# Reshaping a minibinder against a Bdellovibrionales DUF1579 protein

The starting design is an 89-residue minibinder that lays its first strand along the edge of a sheet in its target, a DUF1579 domain-containing protein from Bdellovibrionales.

Target sequence: MTKLFFILCLSFASMAQARLAGEWTGWGNWTFKGEPPGTDCPTMQMKWSESADRVSVDGGLFDCGVVAMHLGETAWKISNGHLFDETGKNVGTYDGANLSVYMPSPNEKTTIQIIVKREANHIDYQEVWFNQFEKVYVITGRLFTSGE

Starting design: QKKSNFRYLFLKMTKKELIAVLEAEGIDPDEASSLFPKLSKGLQKKFADDDDDDDDTVEVTQEEMNELNKNNDNFEKFLELAALLQKNQ

Computed backbone of the complex, before any changes:
Amino acid sequence: MTKLFFILCLSFASMAQARLAGEWTGWGNWTFKGEPPGTDCPTMQMKWSESADRVSVDGGLFDCGVVAMHLGETAWKISNGHLFDETGKNVGTYDGANLSVYMPSPNEKTTIQIIVKREANHIDYQEVWFNQFEKVYVITGRLFTSGE
Amino acid sequence: QKKSNFRYLFLKMTKKELIAVLEAEGIDPDEASSLFPKLSKGLQKKFADDDDDDDDTVEVTQEEMNELNKNNDNFEKFLELAALLQKNQ
Repeated sequence: MTKLFFILCLSFASMAQARLAGEWTGWGNWTFKGEPPGTDCPTMQMKWSESADRVSVDGGLFDCGVVAMHLGETAWKISNGHLFDETGKNVGTYDGANLSVYMPSPNEKTTIQIIVKREANHIDYQEVWFNQFEKVYVITGRLFTSGE
Repeated sequence: QKKSNFRYLFLKMTKKELIAVLEAEGIDPDEASSLFPKLSKGLQKKFADDDDDDDDTVEVTQEEMNELNKNNDNFEKFLELAALLQKNQ
């Protein structure tokens, strides 16, 4: 038996990118009111873009069996590690690997929390919709780039 | 973007399957039909104009989501329906 594995970790650690930009595919789970066990989402896809002053979701699909969701474009301006919506409101933070957003839904009746954490080879995604203080919709996922 | 949809929801089942699940959970056909009167015209039309095959899926556009969100009770009822449908797949 050989111990020839000291070389392996160097190349992947040095290639870790602290950004969300890319095309991500994975799987997850959808729950109503945050109550387990929920329903599997065998396919989750997201397209992220990023520049020096902007981060966005350009599209995606969460396929959860009988329920599926297409993602439209959502973008935030970046300034000093903070995220701003189209009206200039501070809606969260982003440091290149950890994104946290808390914003009103498009009709402003519910509130949406988005949390994304970039790891070495995947992102962990969470989206929660609140009606006042109650969770009404939770989706979580783990998504991988296709090997760039 | 003036016409971007933030979220665009689908129910991946036919109208016939939807009605059957609602009946199995104790929601009578008239009550099931009344759950959607406050939905957008597009969704109501899909249930009303079903002269075609019952295999057509049901989808909810961003505009239909916005309409559901105008009335908090209807939005929660729609999410309860979606959760019920997932439970019975």

The strand makes backbone hydrogen bonds to the target's Val66, Ala68, His70 and Gly72, while the binder's fourth helix covers the target's Trp30, Phe32, Trp129 and Val136. All structures and binding effects here are computed predictions, not experimental measurements.

Swaps are always in the binder, and each step is compared with the best design so far.

## Step 1: Q1N

The binder's Gln1 has no steady target contact. Does a shorter amide matter here?

Prediction: The ranking is essentially unchanged. Asn1 also stays free of the target, and the swap is not kept.

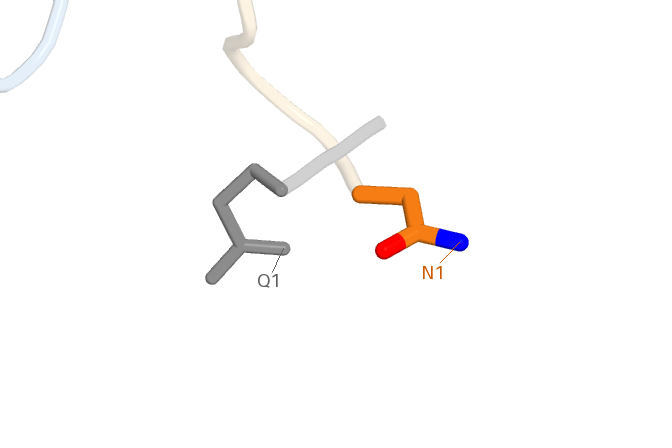
Q1N with the old binder overlaid on the new pose, old side chain gray and new orange; target residues, blue in close-ups, are too distant to appear. Dashes in these pictures mark polar contacts in a single prediction; only those that persist from model to model count as bonds in the text.

## Step 2: Y8E, L9A and A82D

In the binder, Tyr8 pairs with and rests against the target's His70, Leu9 touches target Val67 and Met69, and Ala82 grazes target Trp30 and Val67. What happens with two acids and a smaller side chain?

Prediction: The design ranks worse and yields no reliable pose. Lost packing or charge near hydrophobic surface could be responsible, but the swaps cannot be separated.

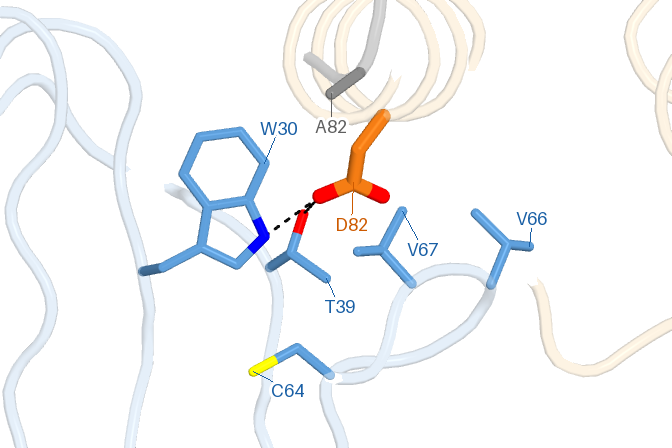
A82D with target Trp30, Thr39, Val66 and Val67.

## Step 3: R7V and L9F

The binder's Arg7 forms a salt bridge with the target's Glu127, hydrogen-bonds to Tyr125 and lies across Met69 and Leu71. Binder Leu9 meets target Val67 and Met69. How do valine and phenylalanine compare?

Prediction: The pair is expected to reduce affinity, and the binder's placement becomes uncertain. Valine cannot supply arginine's polar bonds, though phenylalanine's bulk may also matter.

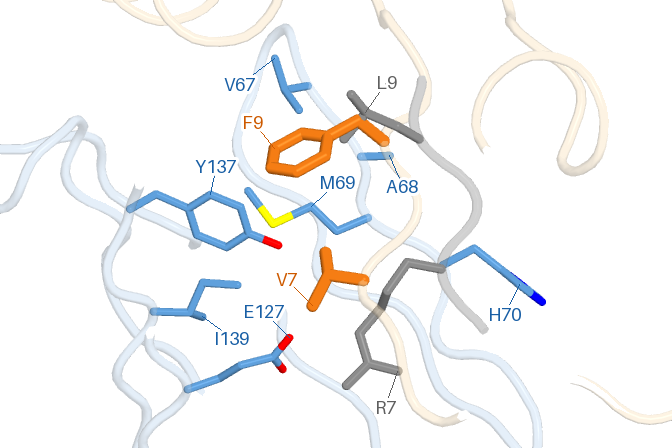
R7V and L9F with target Val67, Met69, Glu127 and Tyr137.

## Step 4: K12Q, F75L and L79K

Binder Lys12 forms a salt bridge with target Asp63. In the helix, Phe75 touches target Thr110 and Trp129, and Leu79 touches target Phe32 and Val136. What follows from moving a positive charge from strand to helix while shrinking Phe75?

Prediction: The modelled interface deteriorates, leaving no trustworthy pose. The missing salt bridge and a lysine on a hydrophobic patch are both plausible causes.

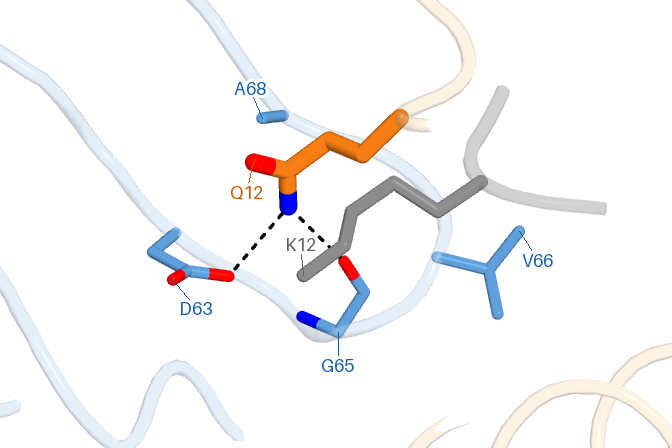
K12Q with target Asp63, Gly65, Val66 and Ala68.

## Step 5: R7L, F10N and L85F

Binder Arg7 holds target Glu127 and Tyr125, binder Phe10 covers target Ala68 and His70, and binder Leu85 brushes target Val66. How does this redistribution of polar and nonpolar groups fare?

Prediction: It ranks worse, again without a dependable pose. Both variants lacking Arg7 lose ground, suggesting that it matters, although neither tests it alone.

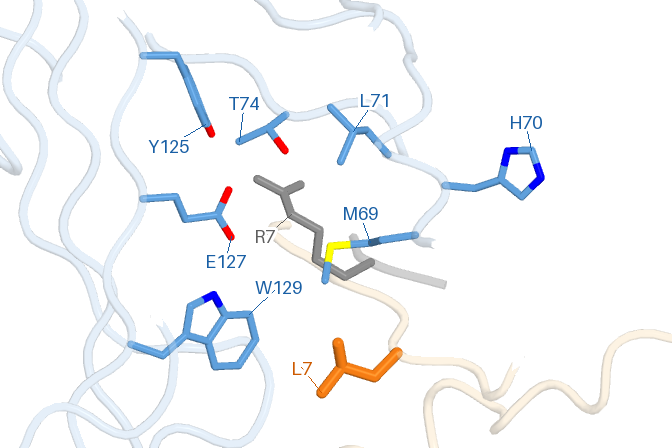
R7L overlaid on the earlier pose, with target Met69, Leu71, Tyr125 and Glu127.

## Step 6: K70E and Q89R

Binder Lys70 makes a backbone hydrogen bond to target Lys109, and binder Gln89 leans on target Val66. Do the new charges make a difference?

Prediction: The ranking holds about level, and neither swap is kept. Glu70 only skims target Asn107 and Lys109, while Arg89 still leans on Val66. Neither charge finds a steady partner.

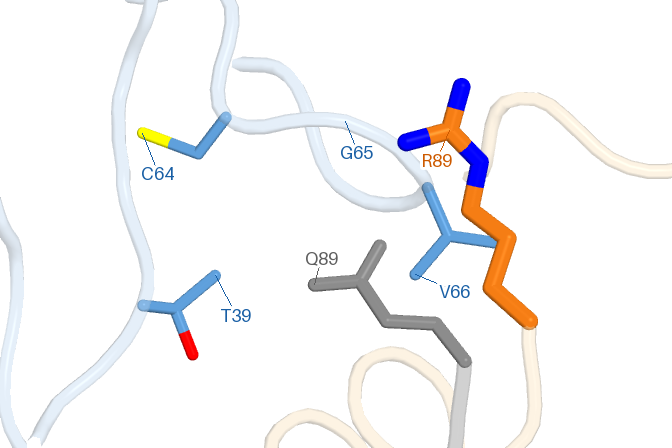
Q89R with target Thr39, Gly65 and Val66.

## Step 7: F75L

The binder's Phe75 sits against the target's Thr110 and Trp129. What does replacing just this ring with leucine do?

Prediction: Little change in affinity is expected. Leu75 has no steady target contact, so the ring appears dispensable and this swap alone is unlikely to explain step 4. The starting design remains the best so far.

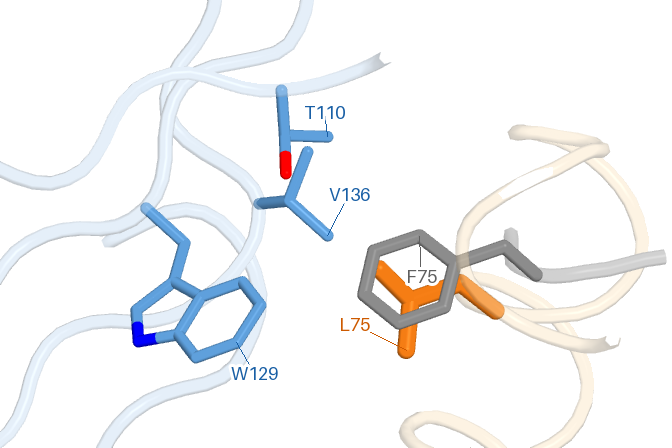
F75L with target Thr110, Trp129 and Val136.

## Step 8: N5T and N66L

Binder Asn5 pairs through its backbone with target Gly72, and binder Asn66 just reaches target Pro106 and Asn107. What comes of replacing both amides?

Prediction: The design ranks about the same and is set aside. Leu66 settles against Asn107, but Thr5 only grazes Gly72, and binder Asn69, Lys70 and Asn72 lose hydrogen bonds to the target. Gains and losses may cancel.

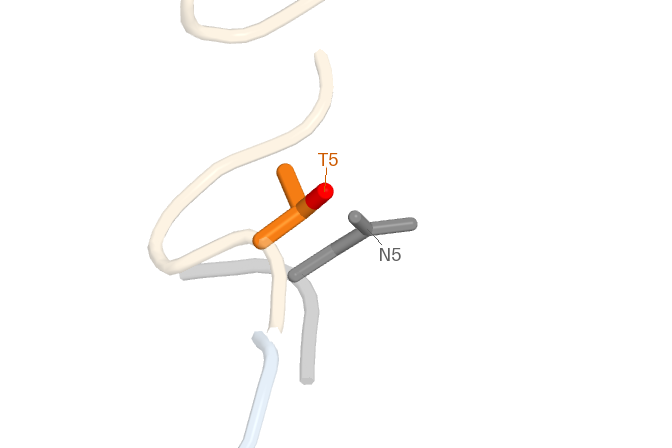
N5T, with no target residue near enough to draw.

## Step 9: L11R

The binder's Leu11 lightly touches the target's Val66 and Val67. How does arginine do in its place?

Prediction: The modelled interface deteriorates, and no clear pose emerges. A long, charged side chain probably suits this nonpolar neighborhood poorly.

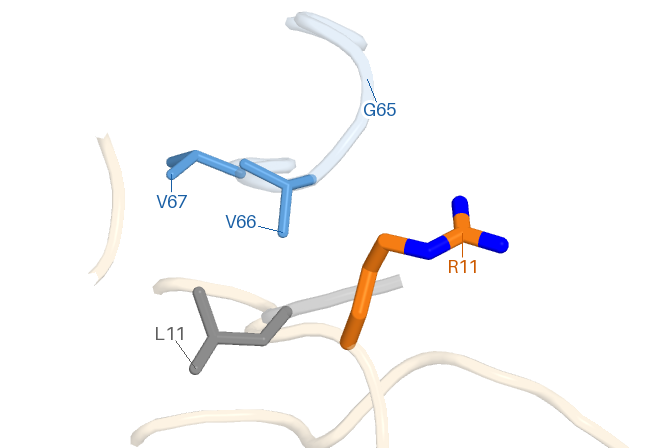
L11R with target Gly65, Val66 and Val67.

## Step 10: N69L

Binder Asn69, in the third helix, lies against target Asn107 and makes a backbone hydrogen bond to it. What does leucine do here?

Prediction: The swap is expected to enhance affinity and is carried forward. Leu69 has no steady target contact, so the effect looks indirect, perhaps because leucine favors helices. Elsewhere, binder Leu11 gains contact with target Val67 and binder Leu85 with Val66, while other contacts lapse.

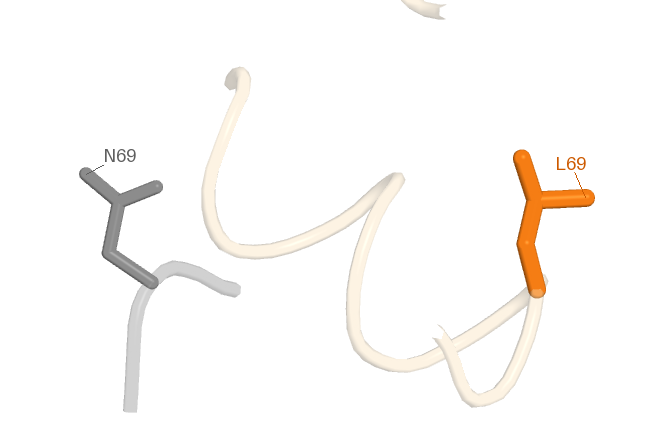
N69L with the old binder overlaid on the new pose and no target residue in range.

## Step 11: Y8I and F10V

Binder Tyr8 and Phe10 both rest on target His70, with Phe10 also covering Ala68. How do smaller, branched side chains compare with these rings?

Prediction: The design ranks better, and both swaps stay. Ile8 and Val10 keep the backbone bonds to His70 and Ala68 but give up the packing. Beta-branched residues favor strands, so the pair may steady the pairing with the target.

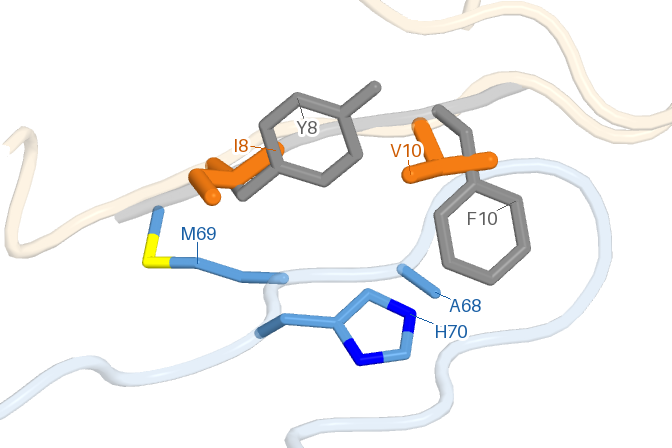
Y8I and F10V with target Ala68, Met69 and His70.

## Step 12: F6D and F75L

Binder Phe6 pairs with target Gly72 and nestles against Met103, Pro106 and Ile112. Binder Phe75 now touches target Trp129, Val136 and Tyr137. What happens when both rings go?

Prediction: The modelled interface improves, and both swaps join the best design so far. Asp6 keeps only Gly72, and Leu75 keeps Trp129 and Val136. Binder Arg7 gains a hydrogen bond to target Thr74, and binder Leu9 reaches target Trp129 and Tyr137, perhaps using the freed space. F75L alone was neutral, but in a different background, so credit remains uncertain.

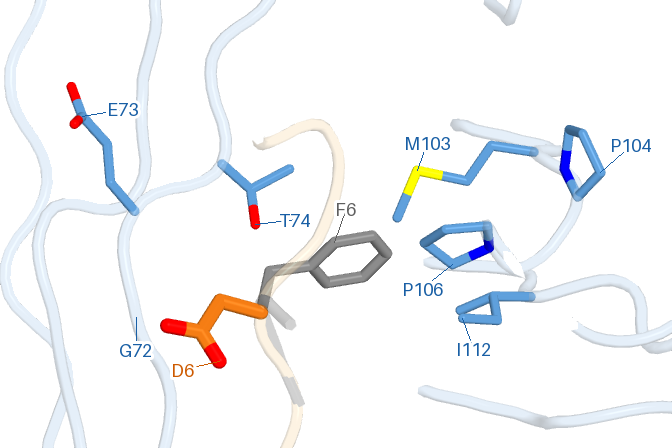
F6D with target Gly72, Met103, Pro106 and Ile112.

## Step 13: L9F and E80R

Binder Leu9 sits among target Met69, Trp129 and Tyr137, and binder Glu80 lies on target Phe32. What do a larger ring and a reversed charge bring?

Prediction: The design ranks far worse, so neither is kept. Phe9 touches the same residues, but binder Arg7 loses its hydrogen bonds to target Thr74 and Tyr125. Arg80 stays on Phe32, close to the target's positive Lys33. Crowding, repulsion or both could be at work.

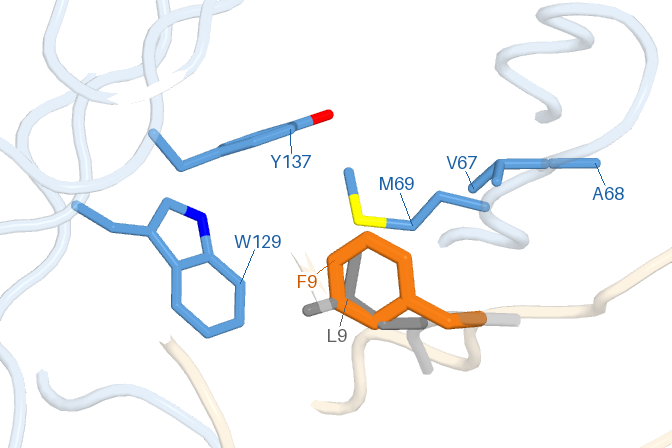
L9F with target Val67, Met69, Trp129 and Tyr137.

## Step 14: K12R

Binder Lys12 bridges to target Asp63, pairs with Val66 and touches Gly65. Is arginine any different?

Prediction: The ranking barely moves, and lysine stays. Arg12 preserves the salt bridge and backbone bond and reaches target Ala68, suggesting that either positive residue serves.

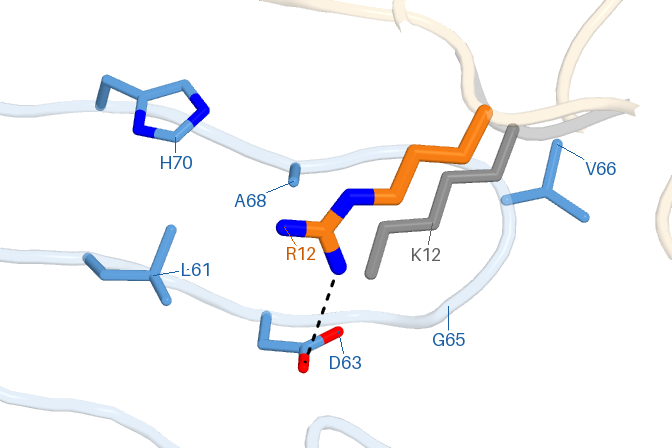
K12R with target Asp63, Gly65, Val66 and Ala68.

## Step 15: L11V, K12R and A83I

Binder Leu11 touches target Val67, binder Lys12 holds target Asp63, and binder Ala83 meets target Phe32. How do valine, arginine and isoleucine fare together?

Prediction: The combination is expected to enhance affinity, and all three are kept. Val11 only brushes target Val66, Arg12 retains the salt bridge, and Ile83 spans target Trp30 and Phe32. Binder Ser4 also gains a backbone bond to target Ala75. Since K12R alone changed little, valine's strand preference or isoleucine's wider coverage may be responsible.

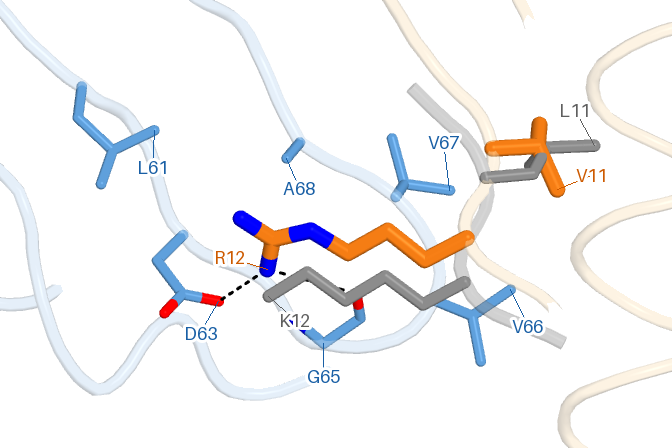
L11V and K12R with target Asp63, Val66, Val67 and Ala68.

## Step 16: K70I

The binder's Lys70, in a loop, now has no steady target contact. Does isoleucine change anything?

Prediction: The design ranks worse, and the swap is dropped. Ile70 makes no steady contact either. The bond between binder Ser4 and target Ala75 disappears, but local contacts do not explain why.

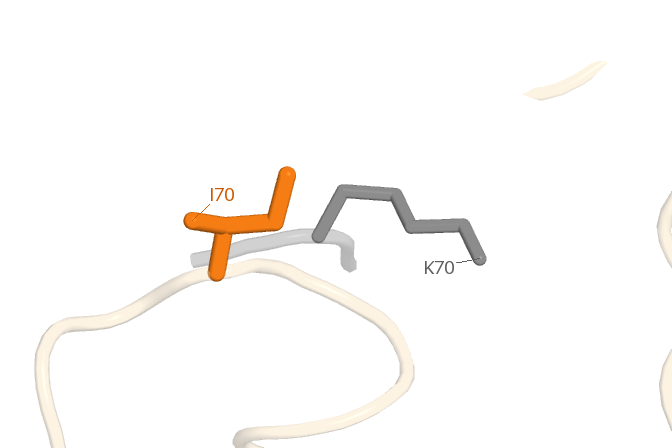
K70I, with no target residue close enough to show.

## The final design and what the target favors

The best design overall comes from step 15 and carries F6D, Y8I, F10V, L11V, K12R, N69L, F75L and A83I. It ranks far better than the start, with a confidently predicted interface.

Final design: QKKSNDRILVVRMTKKELIAVLEAEGIDPDEASSLFPKLSKGLQKKFADDDDDDDDTVEVTQEEMNELLKNNDNLEKFLELAILLQKNQ

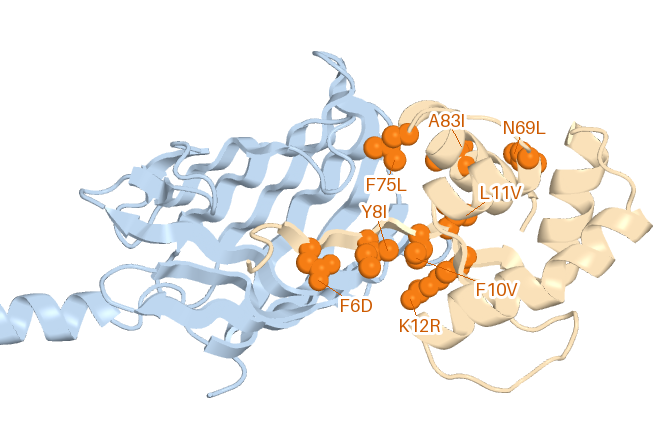
The final complex, with the target pale blue, the binder pale orange and side chains changed from the start as orange spheres.

The predictions favor a binder strand paired along the target's edge from Val66 to Ala75, with beta-branched residues at binder positions 8, 10 and 11. Aspartate is accommodated at 6. Position 7 appears to need arginine for target Glu127, Tyr125 and Thr74. Leucine at 9 suits target Met69 and Tyr137, and lysine or arginine at 12 suits target Asp63.

On the helix, they favor aliphatic side chains at binder positions 75, 79 and 83, covering the target's Trp30, Phe32, Trp129 and Val136. Leucine at 69 seems to help indirectly.

The predictions argue against arginine at binder position 11 and isoleucine at 70. Less firmly, because these swaps came in combinations, they discourage removing the positive charge at 7 or 12, resizing Leu9, putting glutamate at 8 or asparagine at 10, placing charge at 79 or 82, and bringing a positive side chain near the target's Lys33.